A binder for this site had to cover exposed hydrophobic side chains while accommodating the charged groups and backbone amides among them. The target was a TonB-dependent receptor plug domain-containing protein from Pontibacter, possibly a single domain of it, and the binder was a 123-residue nanobody. All structures and binding outcomes here are computed predictions, not assay results.

Target sequence: MKQLFALLILASSLGASAQTPSNQEQLTFVGNTQTSNPLVVVNGQQTAMGAFILEPDKIKSVDILKGEKATAKYGDKAAEGAVIIALKEDIELTRLPQVFTHFKVPAKQQQLKVAIDGRMVSKPELVLVELATIKDVVVAVADNPFIEGGKEEYLNLVTK

Starting nanobody: QVQLQESGGGLVQAGGSLRLTCALSERIDSVYQIGWFRQPPGKEREFVASLSVRSGSTHYTDSVKGRFTISRDNAENTLYLQMNSLKTEDTAVYYCAAEADPDIVPVDERFYWGQGTQVTVSS

Folding the sequences together gives this model.
């Protein structure tokens, strides 16, 4: 299973950083924060849970800010805390416009919902990736009973 | 993850009313959207009504507008479908369905369905 962006958030009571193998389930586990949606910051660049692609071995440290410490630094967007990720090396991280340019995604398709390895991203403007980790951007089709026709096209960012 | 249980179906005369209830195993605030579908005899399942949890917006298929009302009770984790002025063509098995948060759940696993409740509208 590809868990390139999953992080373990275990040490919230201690404030210590934790580094673990990629696992989305482990990333969402933090003591009293199982339903939280923290701000995520990677080398100073803001993103969200499920919106970034990082190889776990490039992660130097993870720090967690809660309460007033988080909101004092990042404002209301960090009302549910902030997960701060430092990388071992300086790598260039990009957003969807550069991804679309690199993979020559037609303008018509750029309005589709976006997924990363089959998981939808609710805030595509927050996608943050190293371009080299992306194998392809493909149009896929999923069942969606809530729309006419029952089928929904989306862009799937496929990781290497 | 999200378990849905419909109730409130039954036999009713045309022009009558029924209220369907969908009980959720989790907080209704935890899903992305939720709604009602129906499968008439010998036909494919079709959309009836939906509610966007984030915005509170509702949407209805044309054949039920003005007659059906979707609503929720957050304290009871319950979705309702109030069906008024029922017609024989409203006869169907009615299903409640929810879309889980797409950030957490794979695209192919994000929709959850109840087992359905029969509504029969007689002349």
């Amino acid at each position: 299973m590809k868990q390139l962006f999953a992080l373990l958030i275990l040490a919230s009571s201690l404030g210590a950083s934790a580094q673990t193998p990629s696992n989305q389930e482990q990333l969402t586990f933090v003591g009293n924060t199982q339903t939280s949606n923290p701000l995520v910051v990677v080398n100073g660049q803001q993103t969200a849970m499920g919106a970034f692609i990082l190889e776990p071995d490039k992660i130097k440290s993870v720090d967690i800010l809660k309460g007033e410490k988080a909101t004092a630094k990042y404002g209301d967007k960090a009302a549910e805390g902030a997960v701060i990720i430092a990388l071992k090396e300086d790598i260039e991280l990009t957003r969807l416009p550069q991804v679309f340019t690199h993979f020559k995604v037609p303008a018509k398709q750029q309005q589709l919902k976006v997924a990363i390895d089959g998981r939808m991203v609710s805030k595509p403007e927050l996608v943050l990736v190293e371009l080299a980790t992306i194998k392809d951007v493909v149009v896929a089709v999923a069942d969606n009973p809530f729309i006419e026709g029952g089928k929904e096209e989306y862009l799937n960012l496929v990781t290497k | 993850q999200v378990q849905l249980q419909e109730s409130g179906g039954g036999l009713v005369q045309a022009g009558g009313s029924l209220r369907l209830t969908c009980a959720l195993s989790e907080r209704i605030d935890s899903v992305y959207q939720i709604g009602w579908f129906r499968q008439p005899p010998g036909k494919e399942r079709e959309f009836v009504a939906s509610l966007s949890v984030r915005s509170g917006s509702t949407h209805y298929t044309d054949s039920v507008k003005g007659r059906f009302t979707i609503s929720r009770d957050n304290a009871e984790n319950t979705l309702y479908l109030q069906m008024n002025s029922l017609k024989t063509e409203d006869t169907a098995v009615y299903y409640c369905a929810a879309e889980a948060d797409p950030d957490i759940v794979p695209v192919d696993e994000r929709f959850y369905w109840g087992q359905g409740t029969q509504v029969t509208v007689s002349s």

Residues are numbered sequentially along each chain, not by an antibody scheme. In the starting model, the binder's CDR3 ran along target residues G118 to S122, while binder Q33, F37, S50, F111 and W113 gathered around the target's P145 and F146. Each mutation was made in the best design so far, called the reference, which was initially the starting nanobody.

Trial 1, G35P in CDR1, was predicted to diminish binding sharply. The glycine had only grazed target F146, and with proline no reliable pose emerged. Proline restricts the backbone and removes an amide hydrogen, so it may have distorted the binder near this contact.

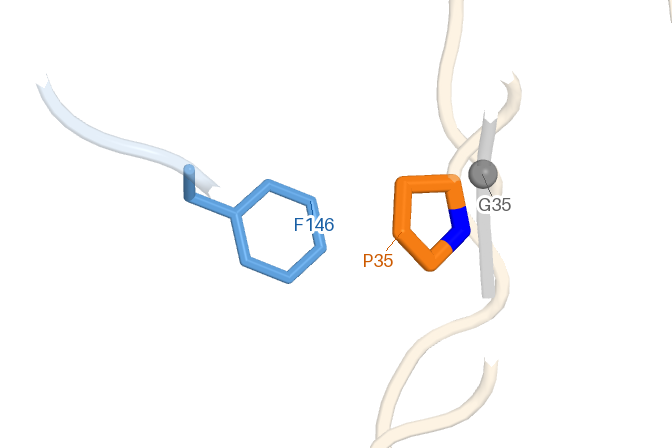
G35P beside target F146, with the old side chain in gray, the new one in orange and target residues in blue. In every panel, a dashed line is a polar contact in that particular model; the description keeps to bonds found in a majority of the models.

Trial 2, R110N in CDR3, gave a far poorer predicted binder. The arginine had formed a salt bridge with target E152, and the mutant could not be placed with confidence. Asparagine is shorter and neutral, which suggested that reach, positive charge or both mattered here.

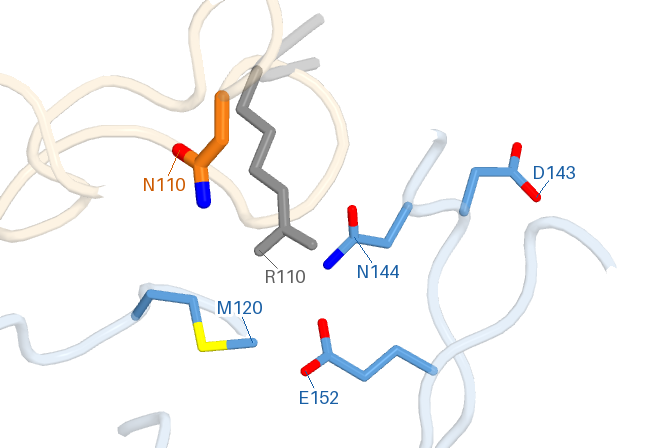
R110N with target M120, D143, N144 and E152.

Trial 3, V107I in CDR3, ranked about level with the reference. Both residues made a backbone hydrogen bond with target G118 and nestled against G118, M120 and Y154. The extra carbon found no new partner, and the mutation was not kept.

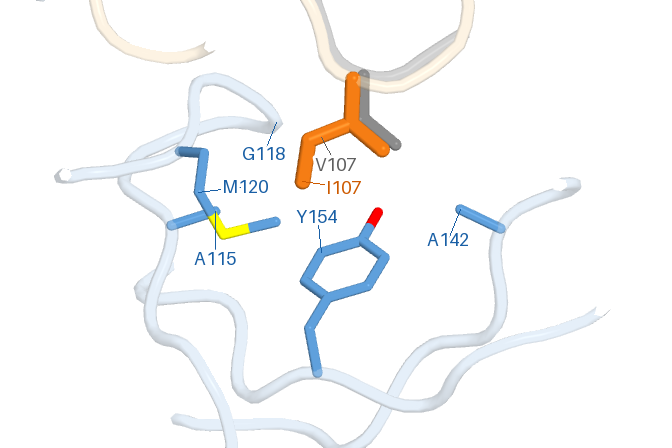
V107I among target A115, G118, M120, A142 and Y154.

Trial 4, I34N in CDR1, left predicted binding essentially unchanged. Either side chain merely brushed target F146, although the pose moved and binder D103 stopped packing against target S122. Such marginal contact may explain why a polar residue was tolerated. The reference stayed as it was.

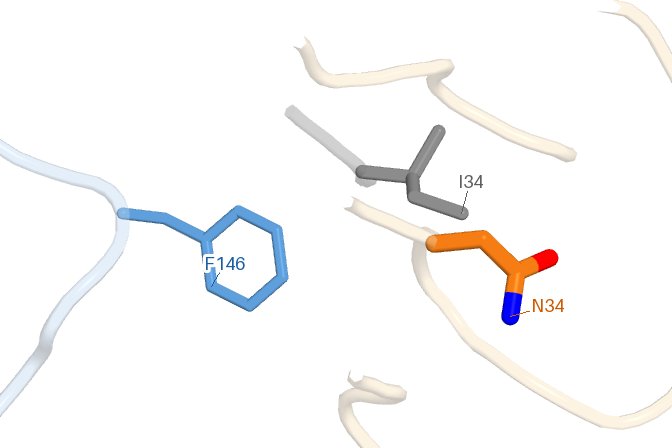
I34N near target F146.

In trial 5, F111L in CDR3, the nanobody was predicted to bind more weakly. The phenylalanine had lain against target N144, P145 and F146, whereas leucine reached D143 and P145. In the shifted pose, binder E99 met F146 and binder R110 hydrogen-bonded to the D143 backbone, but these gains apparently did not replace the broad aromatic ring.

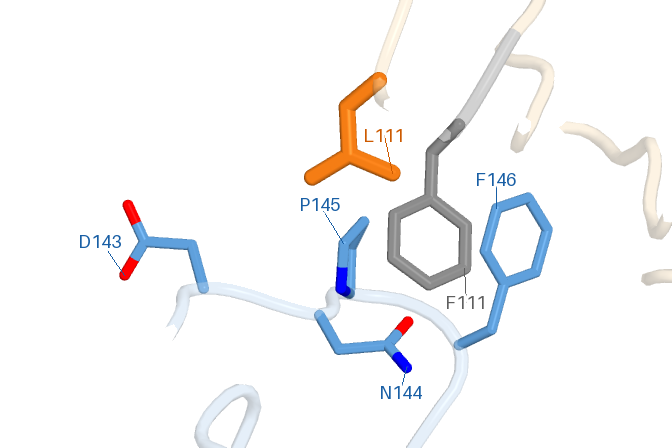
F111L with target D143, N144, P145 and F146.

Trial 6, A98I in CDR3, was on a par with the reference by the score. The pose shifted, yet the larger side chain remained at the fringe of target F146, as alanine had been. Added bulk brought no new packing and was not retained.

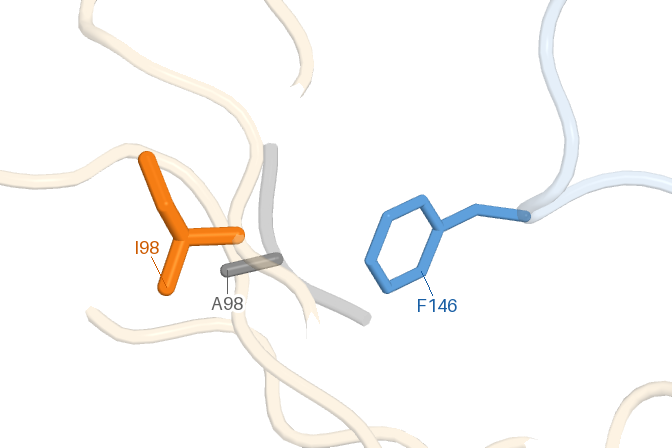
A98I near target F146.

Trial 7, A98S, made no appreciable difference to predicted binding. Serine also lay just within reach of target F146. With hydrophobic and polar replacements both neutral, this side chain seemed to contribute little, and alanine remained.

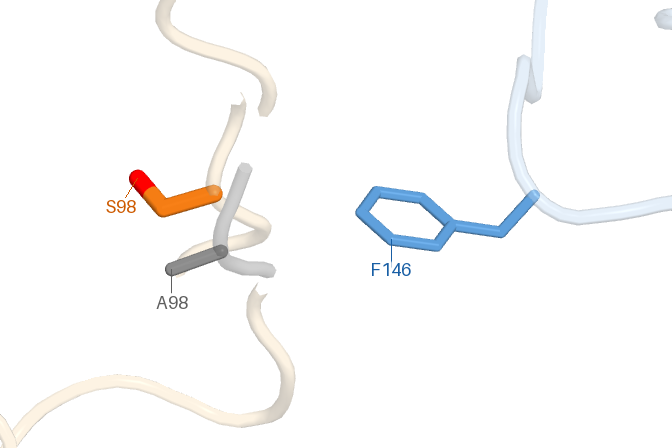
A98S near target F146.

Trial 8, V107T, ranked worse. Threonine kept the backbone bond with target G118, added another hydrogen bond to that backbone and still touched M120, but it lost valine's packing on G118 and Y154. The pose also shifted, bringing binder R110 close to the like-charged target K113. A hydroxyl in place of a methyl probably suited this hydrophobic patch poorly.

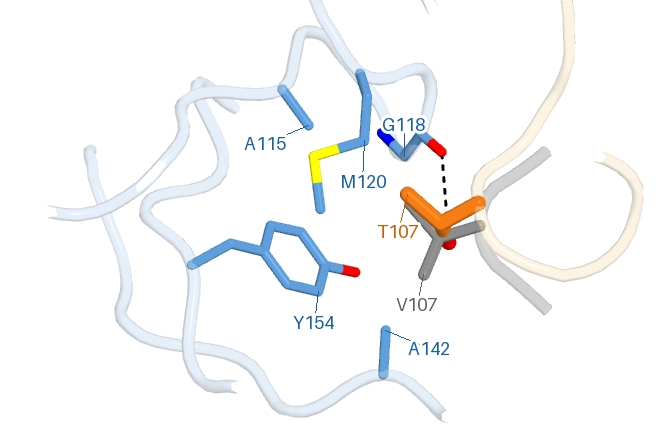
V107T among target A115, G118, M120, A142 and Y154.

Trial 9, D103L in CDR3, was predicted to boost binding. Aspartate had touched target S122 and hydrogen-bonded to its side chain and backbone. Leucine instead packed against target N37 and K123, while its own backbone took over the bonding to S122. As the pose adjusted, binder E99 formed a salt bridge with target K113, binder P102 bonded to S122 through its backbone, and binder I104 settled against target G50. Binder I104 lost a hydrogen bond to target R119, and binder P106 lost its packing there. The nonpolar side chain seemed to allow a better seating of the whole loop. This design became the reference.

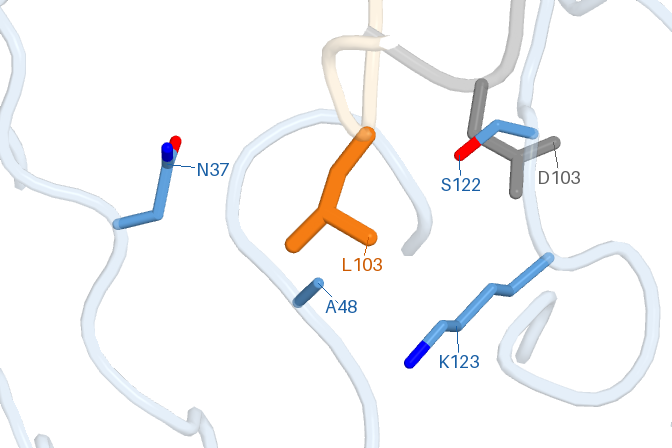
D103L with target N37, A48, S122 and K123, the old binder laid onto the new pose.

Trial 10 repeated V107I, now alongside L103, and was inferior by the score. Isoleucine retained valine's contacts with target G118, M120 and Y154, but the pose moved. Binder P102 and I104 regained their earlier bonds to target M120 and R119. Three contacts introduced with D103L disappeared: the E99 salt bridge to target K113, the P102 bond to target S122, and the backbone pairing of L103 with S122. Bulk that was harmless in the starting loop may have fitted the reseated one less well.

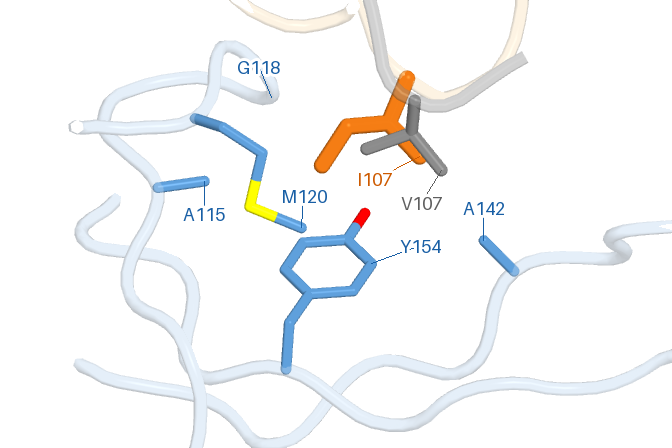
V107I among target A115, G118, M120, A142 and Y154.

Trial 11, F111N, gave a poorer predicted binder. Asparagine hydrogen-bonded to the target D143 backbone and touched P145, but gave up the ring's contacts with N144 and F146. Binder E99 moved onto F146, binder P102 returned to target M120, and the same three contacts with K113 and S122 were lost. As with leucine, the smaller residue probably covered too little of this loop.

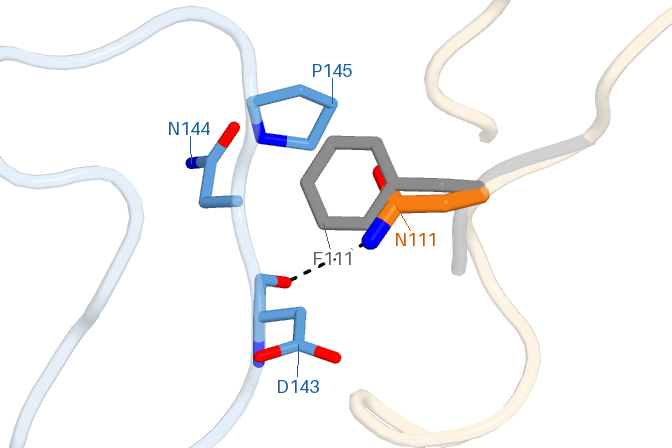
F111N with target D143, N144 and P145, the old binder laid onto the new pose.

Trial 12, P106Q in CDR3, was predicted to diminish binding. Proline had only skimmed target G118 and R119, while glutamine packed on G118 and hydrogen-bonded to the target D117 backbone. Nevertheless the pose shifted, and the K113 salt bridge and the same two S122 bonds went missing. Proline's value may have lain in holding CDR3 in shape.

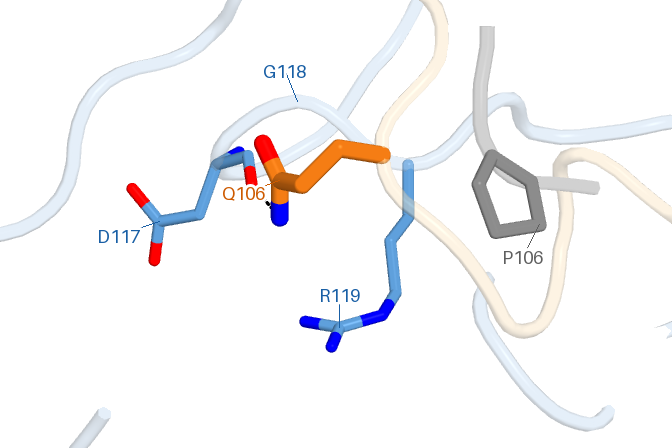
P106Q with target D117, G118 and R119.

Trial 13, I34L, ranked worse than the reference. Both isomers made only glancing contact with target F146. The pose moved, with binder P102 packing on target M120 and binder L103 on target V121 and S122, and those three contacts were lost again. The local contacts did not explain this, particularly as asparagine had been tolerated here in the starting design.

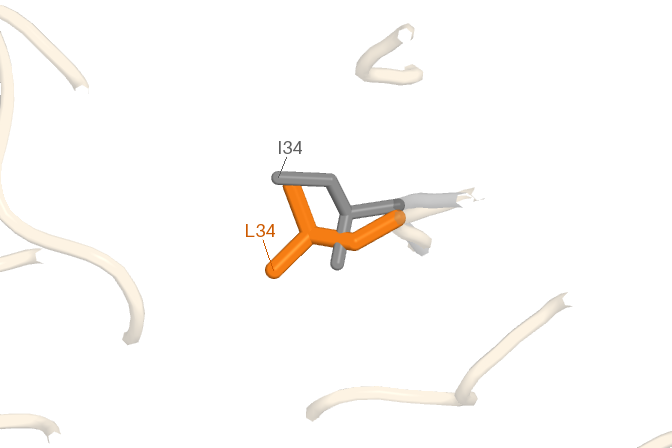
I34L, the old binder laid onto the new pose, with no target residue close enough to be drawn.

With trial 14, Y32S in CDR1, the nanobody was predicted to bind more tightly. Neither tyrosine nor serine made a persistent contact with the target, so the contacts offered no explanation, and any effect was presumably indirect. The mutation joined D103L in the new reference.

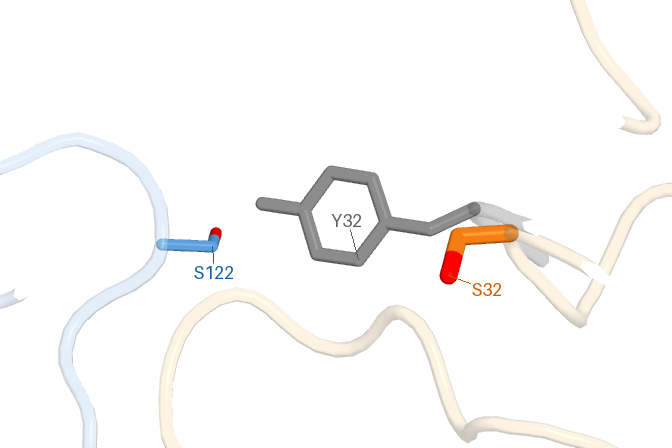
Y32S with target S122.

Trial 15, L103E, was far inferior by the score. Glutamate packed on target M120 and S122 and hydrogen-bonded to S122, but lost leucine's packing on N37 and K123 and its backbone bonds to S122. The E99 salt bridge to target K113 broke, binder I104 left target G50 and A51, and the earlier bonds to M120 and R119 returned. Both acidic residues thus fared worse than leucine, suggesting that this spot favored nonpolar packing despite the nearby lysine.

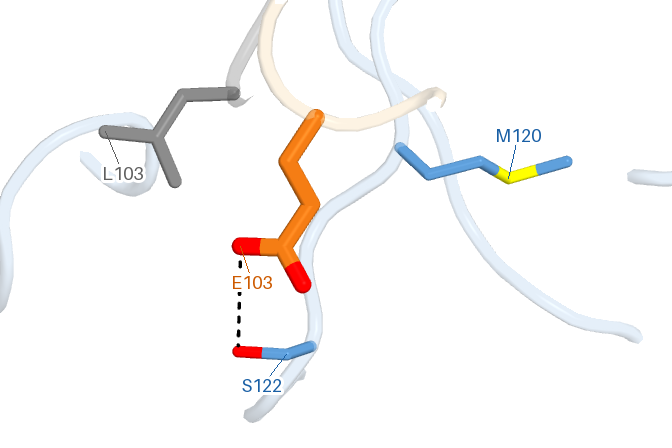
L103E with target M120 and S122, the old binder laid onto the new pose.

The best design overall carried Y32S and D103L. It ranked far better than the starting nanobody, and its interface was predicted with confidence.

Final nanobody: QVQLQESGGGLVQAGGSLRLTCALSERIDSVSQIGWFRQPPGKEREFVASLSVRSGSTHYTDSVKGRFTISRDNAENTLYLQMNSLKTEDTAVYYCAAEADPLIVPVDERFYWGQGTQVTVSS

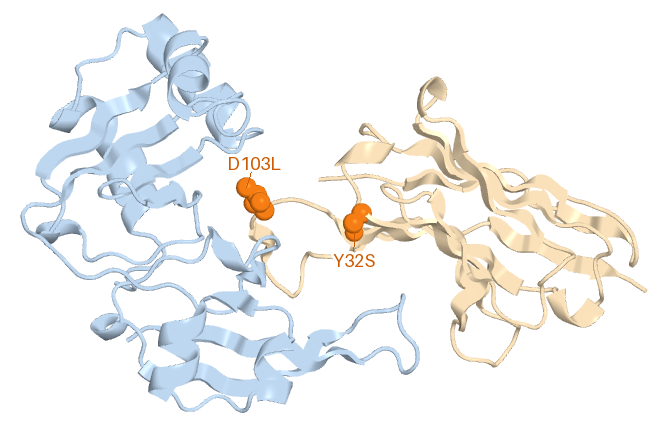
The final complex, with the target in pale blue, the binder in pale orange and the side chains that differ from the start as orange spheres.

The predictions favored a binder that engaged two neighboring parts of this target. Along target G118 to S122, they favored backbone hydrogen bonds from binder P102, L103, V105 and V107, supported by nonpolar side chains: leucine at 103 against target N37 and K123, and a compact valine at 107 against M120 and Y154. Around target P145 and F146, they favored an aromatic ring at binder 111, accompanied by Q33, F37, S50 and W113, which were never varied. Binder R110 paired with target E152, and the pairing of binder E99 with target K113 accompanied the better designs, though E99 itself was untested. Away from the main contacts, the predictions preferred serine to tyrosine at binder 32 and proline to glutamine at 106.

They argued against proline at binder 35, an acid at 103, a short neutral residue at 110 and smaller side chains at 111. A polar residue at 107 was also disfavored, as was extra bulk at 107 or leucine at 34 once L103 was in place. New hydrogen bonds at 106, 107 and 111 all came in poorer predicted binders, so the predictions favored preserving nonpolar packing and the seating of CDR3 over adding an isolated polar contact.